Side-chain replacements in an antibody Fv directed at an archaeal cysteine methyltransferase

The starting design is an antibody Fv modelled against a cysteine methyltransferase from Archaea, whose sequence here may represent a single domain. The Fv sits across two target loops and their neighbouring helices.

Target: MSANKKQKVKEKVYFFLKKIPKGKVTTYKAIANACNISPRQVGKILSENPYYNVPCHRVVRSDGNVGGFTWEEKQNQKKKITLLKKEGVNIKGKKILNFKQVFLYP

Starting design: VH: QVQLQESGAEVMKPGASVKISCKATGYTITDHLMEWVKQRPGHGLEWIGEINPEFGDTYYNEKFKGKATFTADTSSNTAYMQLSSLTSEDSAVYYCARKHGGLDYWGQGTTLTVSS VL: DIELTQSPATLSVTPGDSVSLSCRASQSVNQRLHWYQQKSHESPRLLIKYVSTLESGIPSRFSGSGSGTDFTLSINSVETEDFGMYFCQQSKKDPRTFGGGTKLEIK

Modelled complex:
Amino acid sequence: MSANKKQKVKEKVYFFLKKIPKGKVTTYKAIANACNISPRQVGKILSENPYYNVPCHRVVRSDGNVGGFTWEEKQNQKKKITLLKKEGVNIKGKKILNFKQVFLYP
Amino acid sequence: QVQLQESGAEVMKPGASVKISCKATGYTITDHLMEWVKQRPGHGLEWIGEINPEFGDTYYNEKFKGKATFTADTSSNTAYMQLSSLTSEDSAVYYCARKHGGLDYWGQGTTLTVSS
Amino acid sequence: DIELTQSPATLSVTPGDSVSLSCRASQSVNQRLHWYQQKSHESPRLLIKYVSTLESGIPSRFSGSGSGTDFTLSINSVETEDFGMYFCQQSKKDPRTFGGGTKLEIK
């Protein structure tokens, strides 16, 4: 994939993610389908996100597991859980309890 | 307005320890990582490491492991760095700096002089 | 460790000149490259984060560009307040590292 094409895909991922409001989540799979890429590629794009206004913490796994999170260039799942809880997402351990109620397609 | 106020200059003997404070105003320190940077003439800027005050996690440049220890007191909105077993190589200006992508606010610097 | 090499070491210019400062990384840092200014007896000041994002309050005559290993800080029409040291920093990999600096001085 060329550098230009990679950048356009990243911008598309960020565009869809900006639409996910506080208290809601989407999945790597849902974003991947919307952007015609793999869920693994979505994960990589999110880990490389330099923008403060792109809510990467709102992307979780399809099984309701919160998944990983890069915050300030470090892996920090605890920060992801804290951010989601502050937004009203019910979490026990690493699992979203009210997943069906908070899940949105992009 | 965000401000980081460091403790004043220190003159220390070899083998001693020193604790530098970094008091934050204009924001809550649990919202951002705090980094520490050393500056000496001829050696440029060196990253010592960082602390996440929200969870207490610390990350050190291997060069400074055993030398530097980071702590934070959220009730006083203050971060700290302790330097132990001081030598003349520790004579430098030390900065605390807030991380928000880059290091967007810096303390005024604490000059440490270690002399026999 | 990722080494950042800045060039030139010193750049002597007249106010009004436009200049470019180079920062080269020993391995890819993606977009995790930031630029700081430091004047005599002052703390560093963040100019640009993530290669090209201008920090709030920084004049628009400053801009950043580059990718991978090669990065440039540009100053369009240097003003007298711009003289001082300029450092790049990478935050891709620990230990985070700074370049050796470029001194921008009056001719």

Every structure is a prediction, and every effect on binding is computed from the modelled interface rather than measured. Numbering is sequential along each chain and follows no antibody convention. Binder residues are marked heavy or light, and unmarked residues belong to the target.

The site centres on the target loop from W71 to K74. Heavy L33 lies against W71 and E72, heavy K99 forms a salt bridge with E72, and light R32 forms one with E73. K74 pairs with heavy E50 and light D94 while resting against heavy Y59. On one flank, heavy E54 and heavy F55 meet the helix bearing K78 and K79. On the other, light Y50 covers P50 and heavy H100 covers Y52. Each mutant is made from, and compared with, the best design so far, called the working design.

1. Heavy L33→Y + heavy E54→S + light D94→W gives a large predicted loss. The mutant cannot be placed reliably on the target, so its contacts are unknown. It lacks two carboxylates that pair with K79 and K74, a plausible cost, although the larger side chain beside W71 and E72 may also contribute.

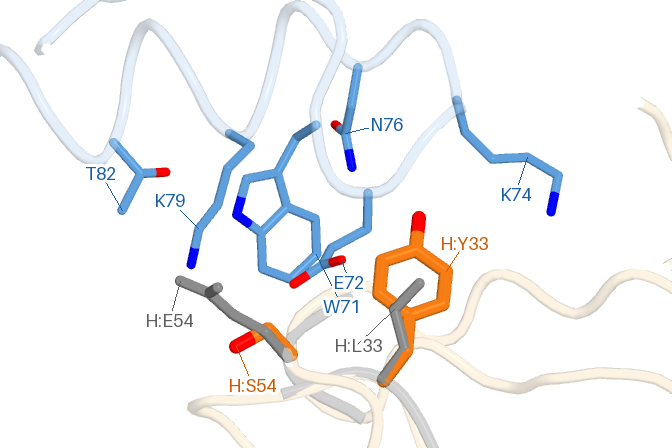
Heavy L33→Y and heavy E54→S are overlaid on the earlier pose near W71, E72, K74, N76, K79 and T82, with old side chains gray, new ones orange and target residues blue. Throughout, dashed lines are the polar contacts of just the one model drawn; the discussion ignores those that don't recur across predictions.

2. With light N30→S + light D94→T + light R96→Y, the modelled interface deteriorates. In the working design, light N30 grazes E48, light D94 pairs with K74, and light R96 hydrogen-bonds to the E72 backbone. No dependable binding mode emerges for the mutant, but neutral threonine cannot keep the K74 salt bridge, which may matter.

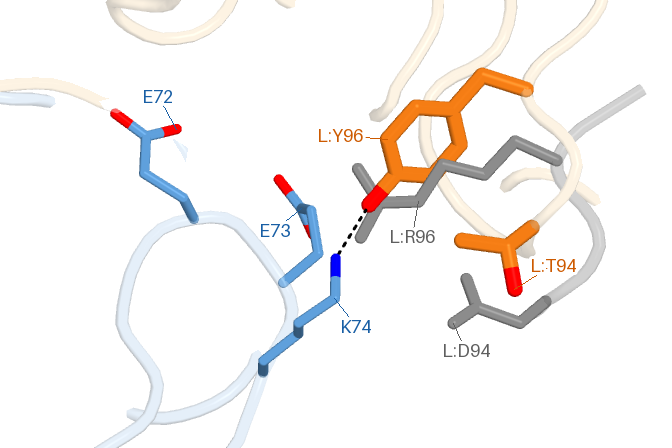
Light R96→Y and light D94→T are shown with E72, E73 and K74.

3. Heavy L33→H + heavy H100→W is computed to be strongly unfavorable. A polar ring replaces the leucine against W71 and E72, and a bulkier ring replaces the histidine against Y52. Poorer hydrophobic packing or crowding could be responsible, though the mutant's position is too uncertain to tell.

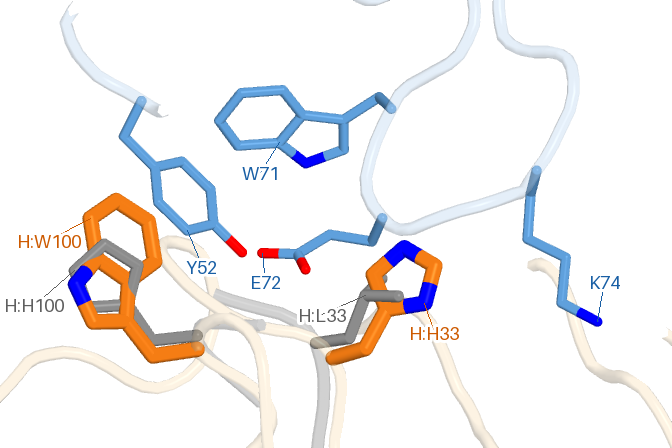
Heavy L33→H and heavy H100→W appear beside Y52, W71, E72 and K74.

4. Predicted affinity rises with heavy T30→N + heavy L33→F + light T53→Q. Heavy F33 retains W71 and E72 and extends its packing to K74. Light Q53, longer than the threonine that makes no lasting contact, hydrogen-bonds to the P50 backbone and lies against Y51. Heavy position 30 only brushes K79 either way, so the gain probably comes from one or both of the other replacements. All three enter the working design.

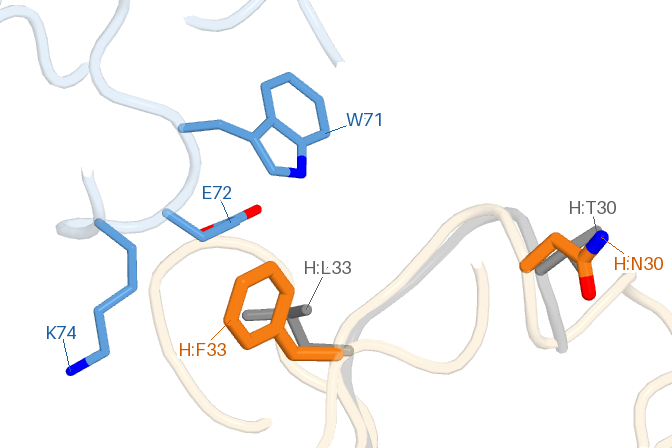
Heavy L33→F and heavy T30→N are shown with W71, E72 and K74.

5. Heavy F33→D + light R96→W brings a steep predicted loss. The phenyl ring spanning W71, E72 and K74 gives way to a carboxylate that E72 would be expected to repel, while a rigid indole replaces the arginine against E73. Without a credible complex, neither effect can be confirmed.

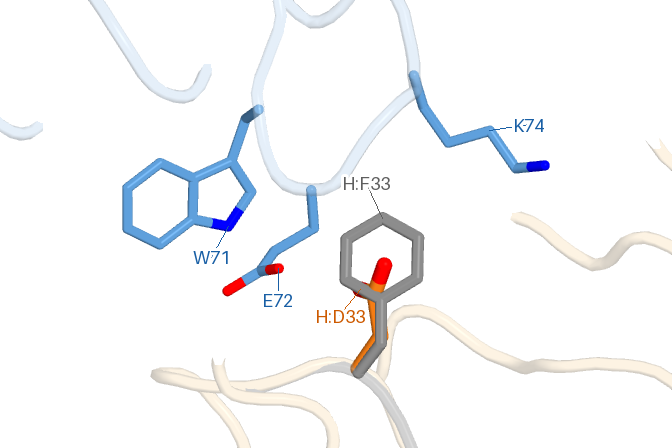
Heavy F33→D is overlaid on the earlier pose beside W71, E72 and K74.

6. The modelled interface deteriorates sharply with heavy F33→L + light Q31→R + light Q53→T + light R96→Y. The mutant has no well-defined placement. Its two reversions withdraw the side chains that add contacts with K74, P50 and Y51 in mutant 4, a likely cost that cannot be separated from the other replacements.

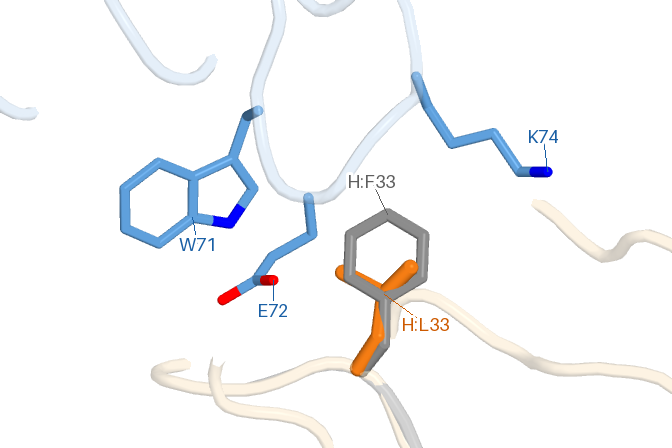
Heavy F33→L is superimposed on the earlier pose with W71, E72 and K74.

7. For heavy E54→T + heavy Y59→W + light K49→L + light Q53→L, predicted affinity falls markedly. Threonine cannot form the salt bridge to K79, and a leucine side chain cannot hydrogen-bond to the P50 backbone. The ring against K74 also grows, and a residue grazing Y52 changes. Lost polar pairing is a reasonable inference, though the new geometry is unresolved.

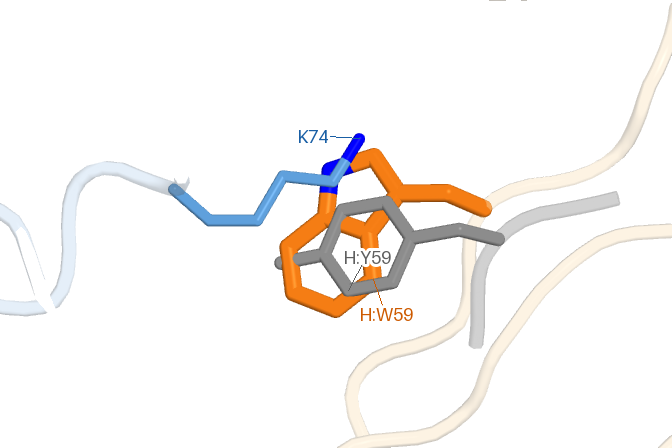
Heavy Y59→W is shown beside K74.

8. Light N30→K + light R32→N yields a predicted gain. Where asparagine only grazes E48, light K30 lies along it and forms a salt bridge, despite the nearby positive charge of K44. Light N32 gives up the arginine's contacts with S47 and E48 and holds E73 by a hydrogen bond instead of a salt bridge. E73 gains a hydrogen bond from light S91 and a salt bridge from light R96, which may compensate, while heavy F33 loses its packing against E72. Both replacements are carried forward.

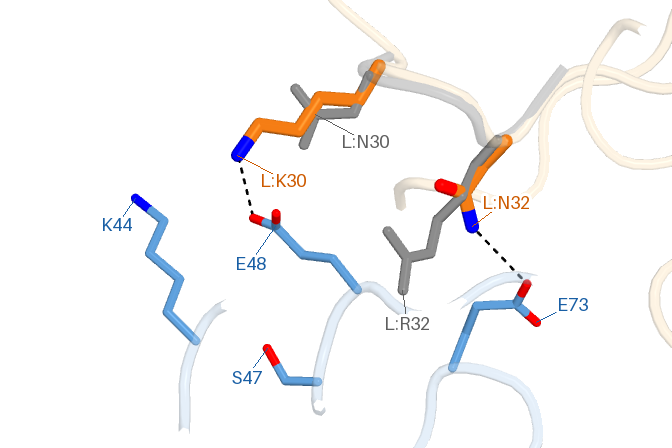
Light R32→N and light N30→K appear with K44, S47, E48 and E73.

9. Heavy K99→N + light K30→D + light D94→T + light P95→Q is computed to be highly unfavorable. The first three replacements remove or reverse the charges paired with E73, E48 and K74, respectively, and losing the proline may reshape its loop. No trustworthy arrangement is found, consistent with disrupted charge complementarity.

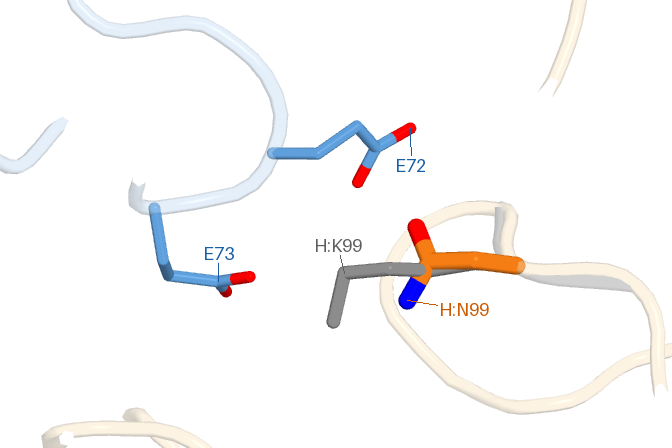
Heavy K99→N is overlaid on the earlier pose near E72 and E73.

10. A large predicted loss follows heavy N30→V + heavy F33→S + heavy N52→G + light Y50→W. Both asparagines make only glancing contacts. More plausibly, serine is too small to cover W71 and K74, or the loss of the tyrosine that hydrogen-bonds to E73 is costly. The mutant's own contacts cannot be assigned.

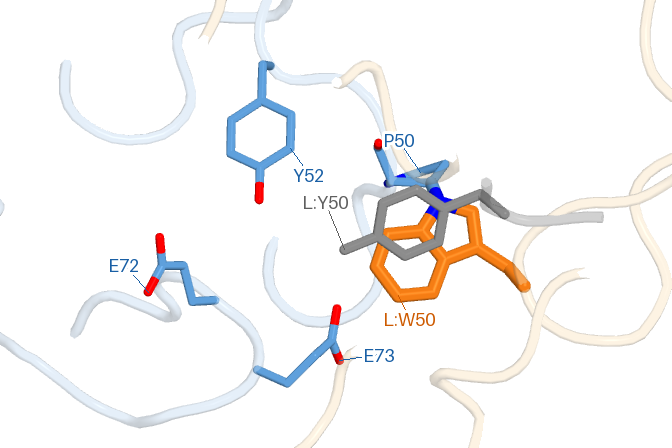
Light Y50→W is shown with P50, Y52, E72 and E73.

11. With heavy N52→I + light N32→R + light V51→A + light R96→Y, the modelled interface improves. Heavy I52 trades a glancing contact with N76 for hydrophobic packing against W71. Light R32 regains its salt bridge to E73 and engages E48, including its backbone. Light Y96 gives up a salt bridge to E73 but hydrogen-bonds to K74, where arginine places a like charge. This tyrosine also appears in mutants 2 and 6, so any benefit may depend on context or be outweighed there. Light position 51 makes no steady contact in either form.

Elsewhere, heavy F33 recovers E72, heavy F55 reaches N76 and heavy D57 pairs with K78, while E73 loses its polar links to heavy K99, light Y50 and light S91. All four replacements join the working design.

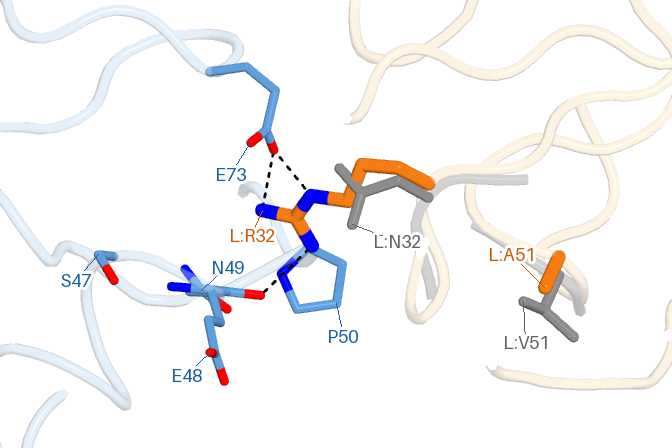
Light N32→R and light V51→A appear with S47, E48, N49, P50 and E73.

12. Predicted affinity falls steeply with heavy D57→L + heavy Y59→E + light K30→R. Leucine cannot pair with K78, and glutamate, although opposite in charge to K74, removes the ring against it. Arginine preserves the positive charge facing E48 but alters its shape. With no reliable complex, the cause remains open.

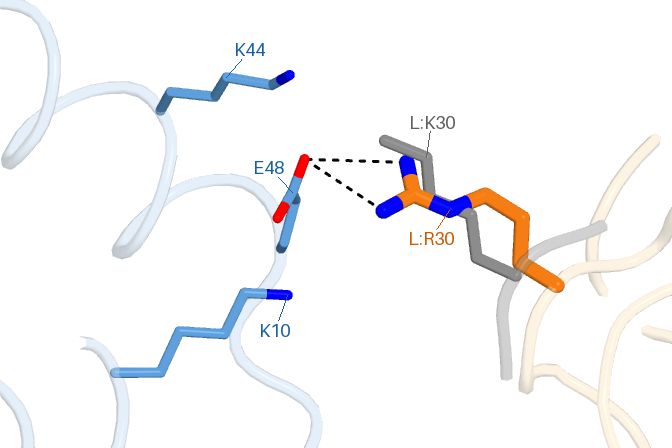
Light K30→R is shown with K10, K44 and E48.

13. Heavy F55→N + heavy Y59→R + light R32→I makes the modelled interface deteriorate severely. The ring covering N76, K78 and K79 disappears, a positive charge replaces the tyrosine beside K74, and isoleucine offers no polar group to E48 or E73. Any of these could explain why the mutant finds no convincing position.

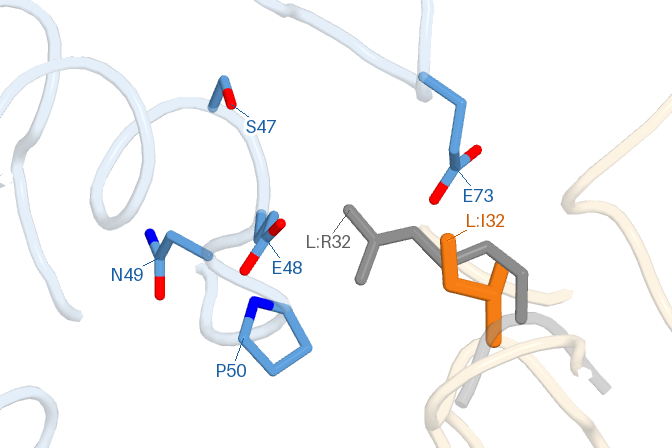
Light R32→I appears beside S47, E48, N49, P50 and E73.

14. Heavy Y59→H + light Y50→G is computed to be unfavorable. Histidine still rests against K74, whereas glycine abandons the tyrosine's contact with P50. Light R32 also stops packing against E48, although light K49 now leans on Y52. The contacts point toward the missing ring over proline, without isolating it.

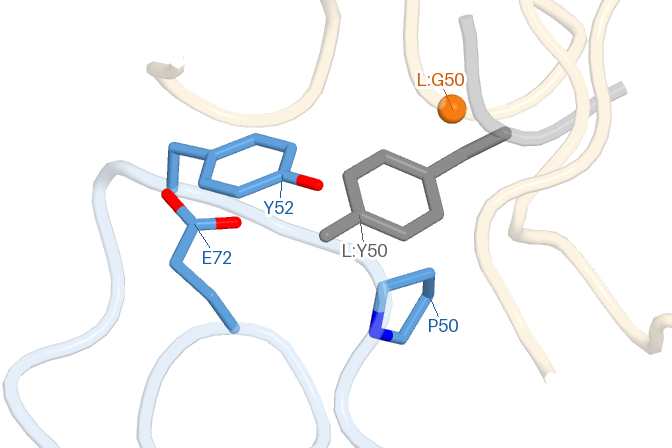
Light Y50→G is shown with P50, Y52 and E72.

15. Heavy D31→Y + heavy F33→I + heavy Y59→F produces a large predicted loss. A bulky ring replaces an aspartate that skirts W71, K79 and K86, and the ring against K74 loses its hydroxyl. Branched isoleucine may also cover W71, E72 and K74 less well than flat phenylalanine, but the model is too uncertain to show this.

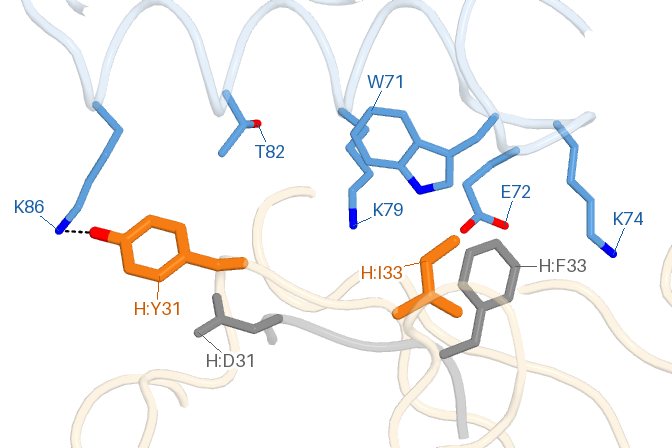
Heavy F33→I and heavy D31→Y appear with W71, E72, K74, K79, T82 and K86.

16. With heavy Y59→F + heavy K99→L + light Y50→E + light K92→Y, predicted affinity falls sharply. Leucine cannot reproduce the hydrogen bond from heavy K99 to the E72 backbone, and glutamate replaces the ring on P50 with a negative charge near an already acidic loop. Light K92 has no steady contact to lose. These readings are tentative, since the mutant's placement is undetermined.

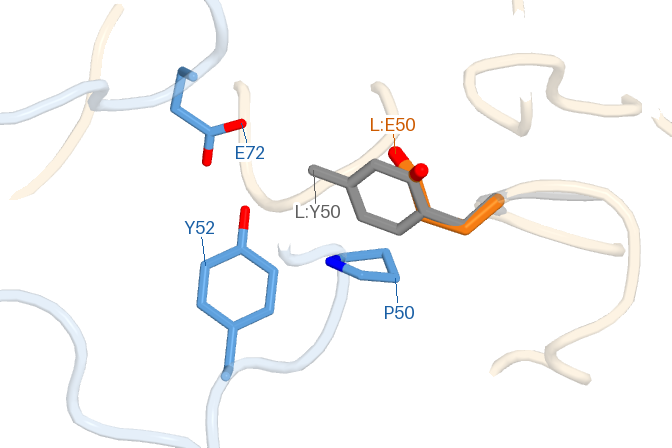
Light Y50→E is overlaid on the earlier pose near P50, Y52 and E72.

17. The modelled interface deteriorates with heavy I52→M + light D94→N + light Y96→H. Methionine keeps W71 and additionally reaches N76 and K79, but heavy F55 loses N76 and heavy D57 loses its salt bridge to K78. Light N94 and light H96 merely brush K74, in place of a salt bridge and a hydrogen bond. The added packing apparently does not offset these losses.

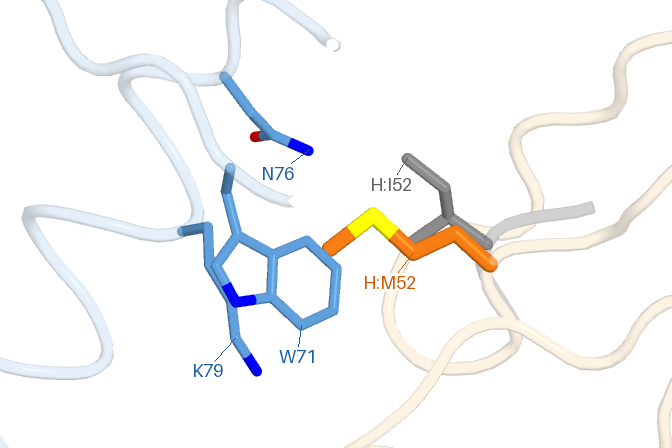
Heavy I52→M is shown with W71, N76 and K79.

18. Light K30→D + light Q53→T is computed to be strongly unfavorable. Neither new side chain keeps a steady hold on the target, so the salt bridge to E48, the hydrogen bond to P50 and the packing against Y51 disappear. Heavy F55 also loses N76. Aspartate is probably repelled by E48, and threonine appears too short, as in the starting design.

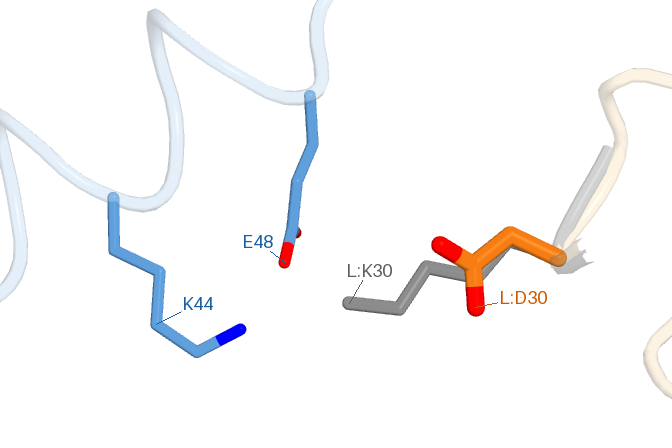
Light K30→D appears beside K44 and E48.

The best design overall is mutant 11, a large predicted gain over the start, with an interface modelled at moderate confidence. It carries heavy T30→N + heavy L33→F + heavy N52→I + light N30→K + light V51→A + light T53→Q + light R96→Y, with light position 32 restored to arginine.

Final design: VH: QVQLQESGAEVMKPGASVKISCKATGYTINDHFMEWVKQRPGHGLEWIGEIIPEFGDTYYNEKFKGKATFTADTSSNTAYMQLSSLTSEDSAVYYCARKHGGLDYWGQGTTLTVSS VL: DIELTQSPATLSVTPGDSVSLSCRASQSVKQRLHWYQQKSHESPRLLIKYASQLESGIPSRFSGSGSGTDFTLSINSVETEDFGMYFCQQSKKDPYTFGGGTKLEIK

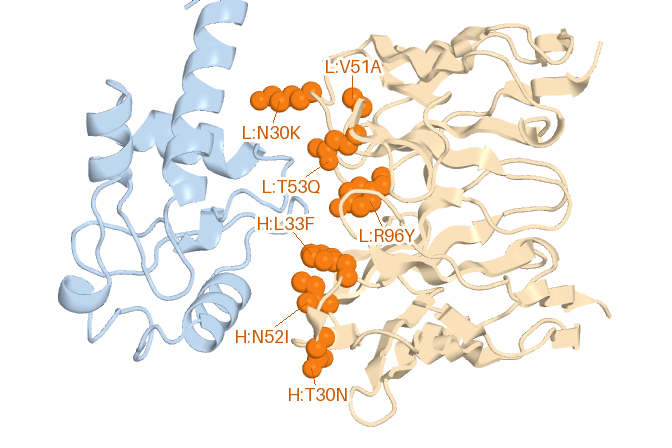
The whole final complex is shown with the target pale blue, the binder pale orange and side chains differing from the start as orange spheres.

Because every mutant combines replacements, preferences at single positions are inferences. The predictions favor hydrophobic cover for W71 from heavy F33 and heavy I52, with further rings at heavy F55, heavy Y59 and light Y50 against the K78–K79 segment, K74 and P50, respectively. They favor acidic partners for the target's lysines: heavy E50 and light D94 for K74, heavy D57 for K78 and heavy E54 for K79. The target's glutamates suit long basic side chains, with light K30 at E48, heavy K99 at E72 and light R32 at E73, although asparagine also serves at that last position in one context. Neutral hydrogen bonds from light Q53 to the P50 backbone and from light Y96 to K74 extend the network.

The predictions disfavor combinations that strip acids from around the target's lysines, place acids at heavy 33, light 30 or light 50, or shorten light Q53. Every mutant that replaces heavy F33, heavy Y59, light Y50 or light D94 shows a predicted loss, which argues for preserving these side chains.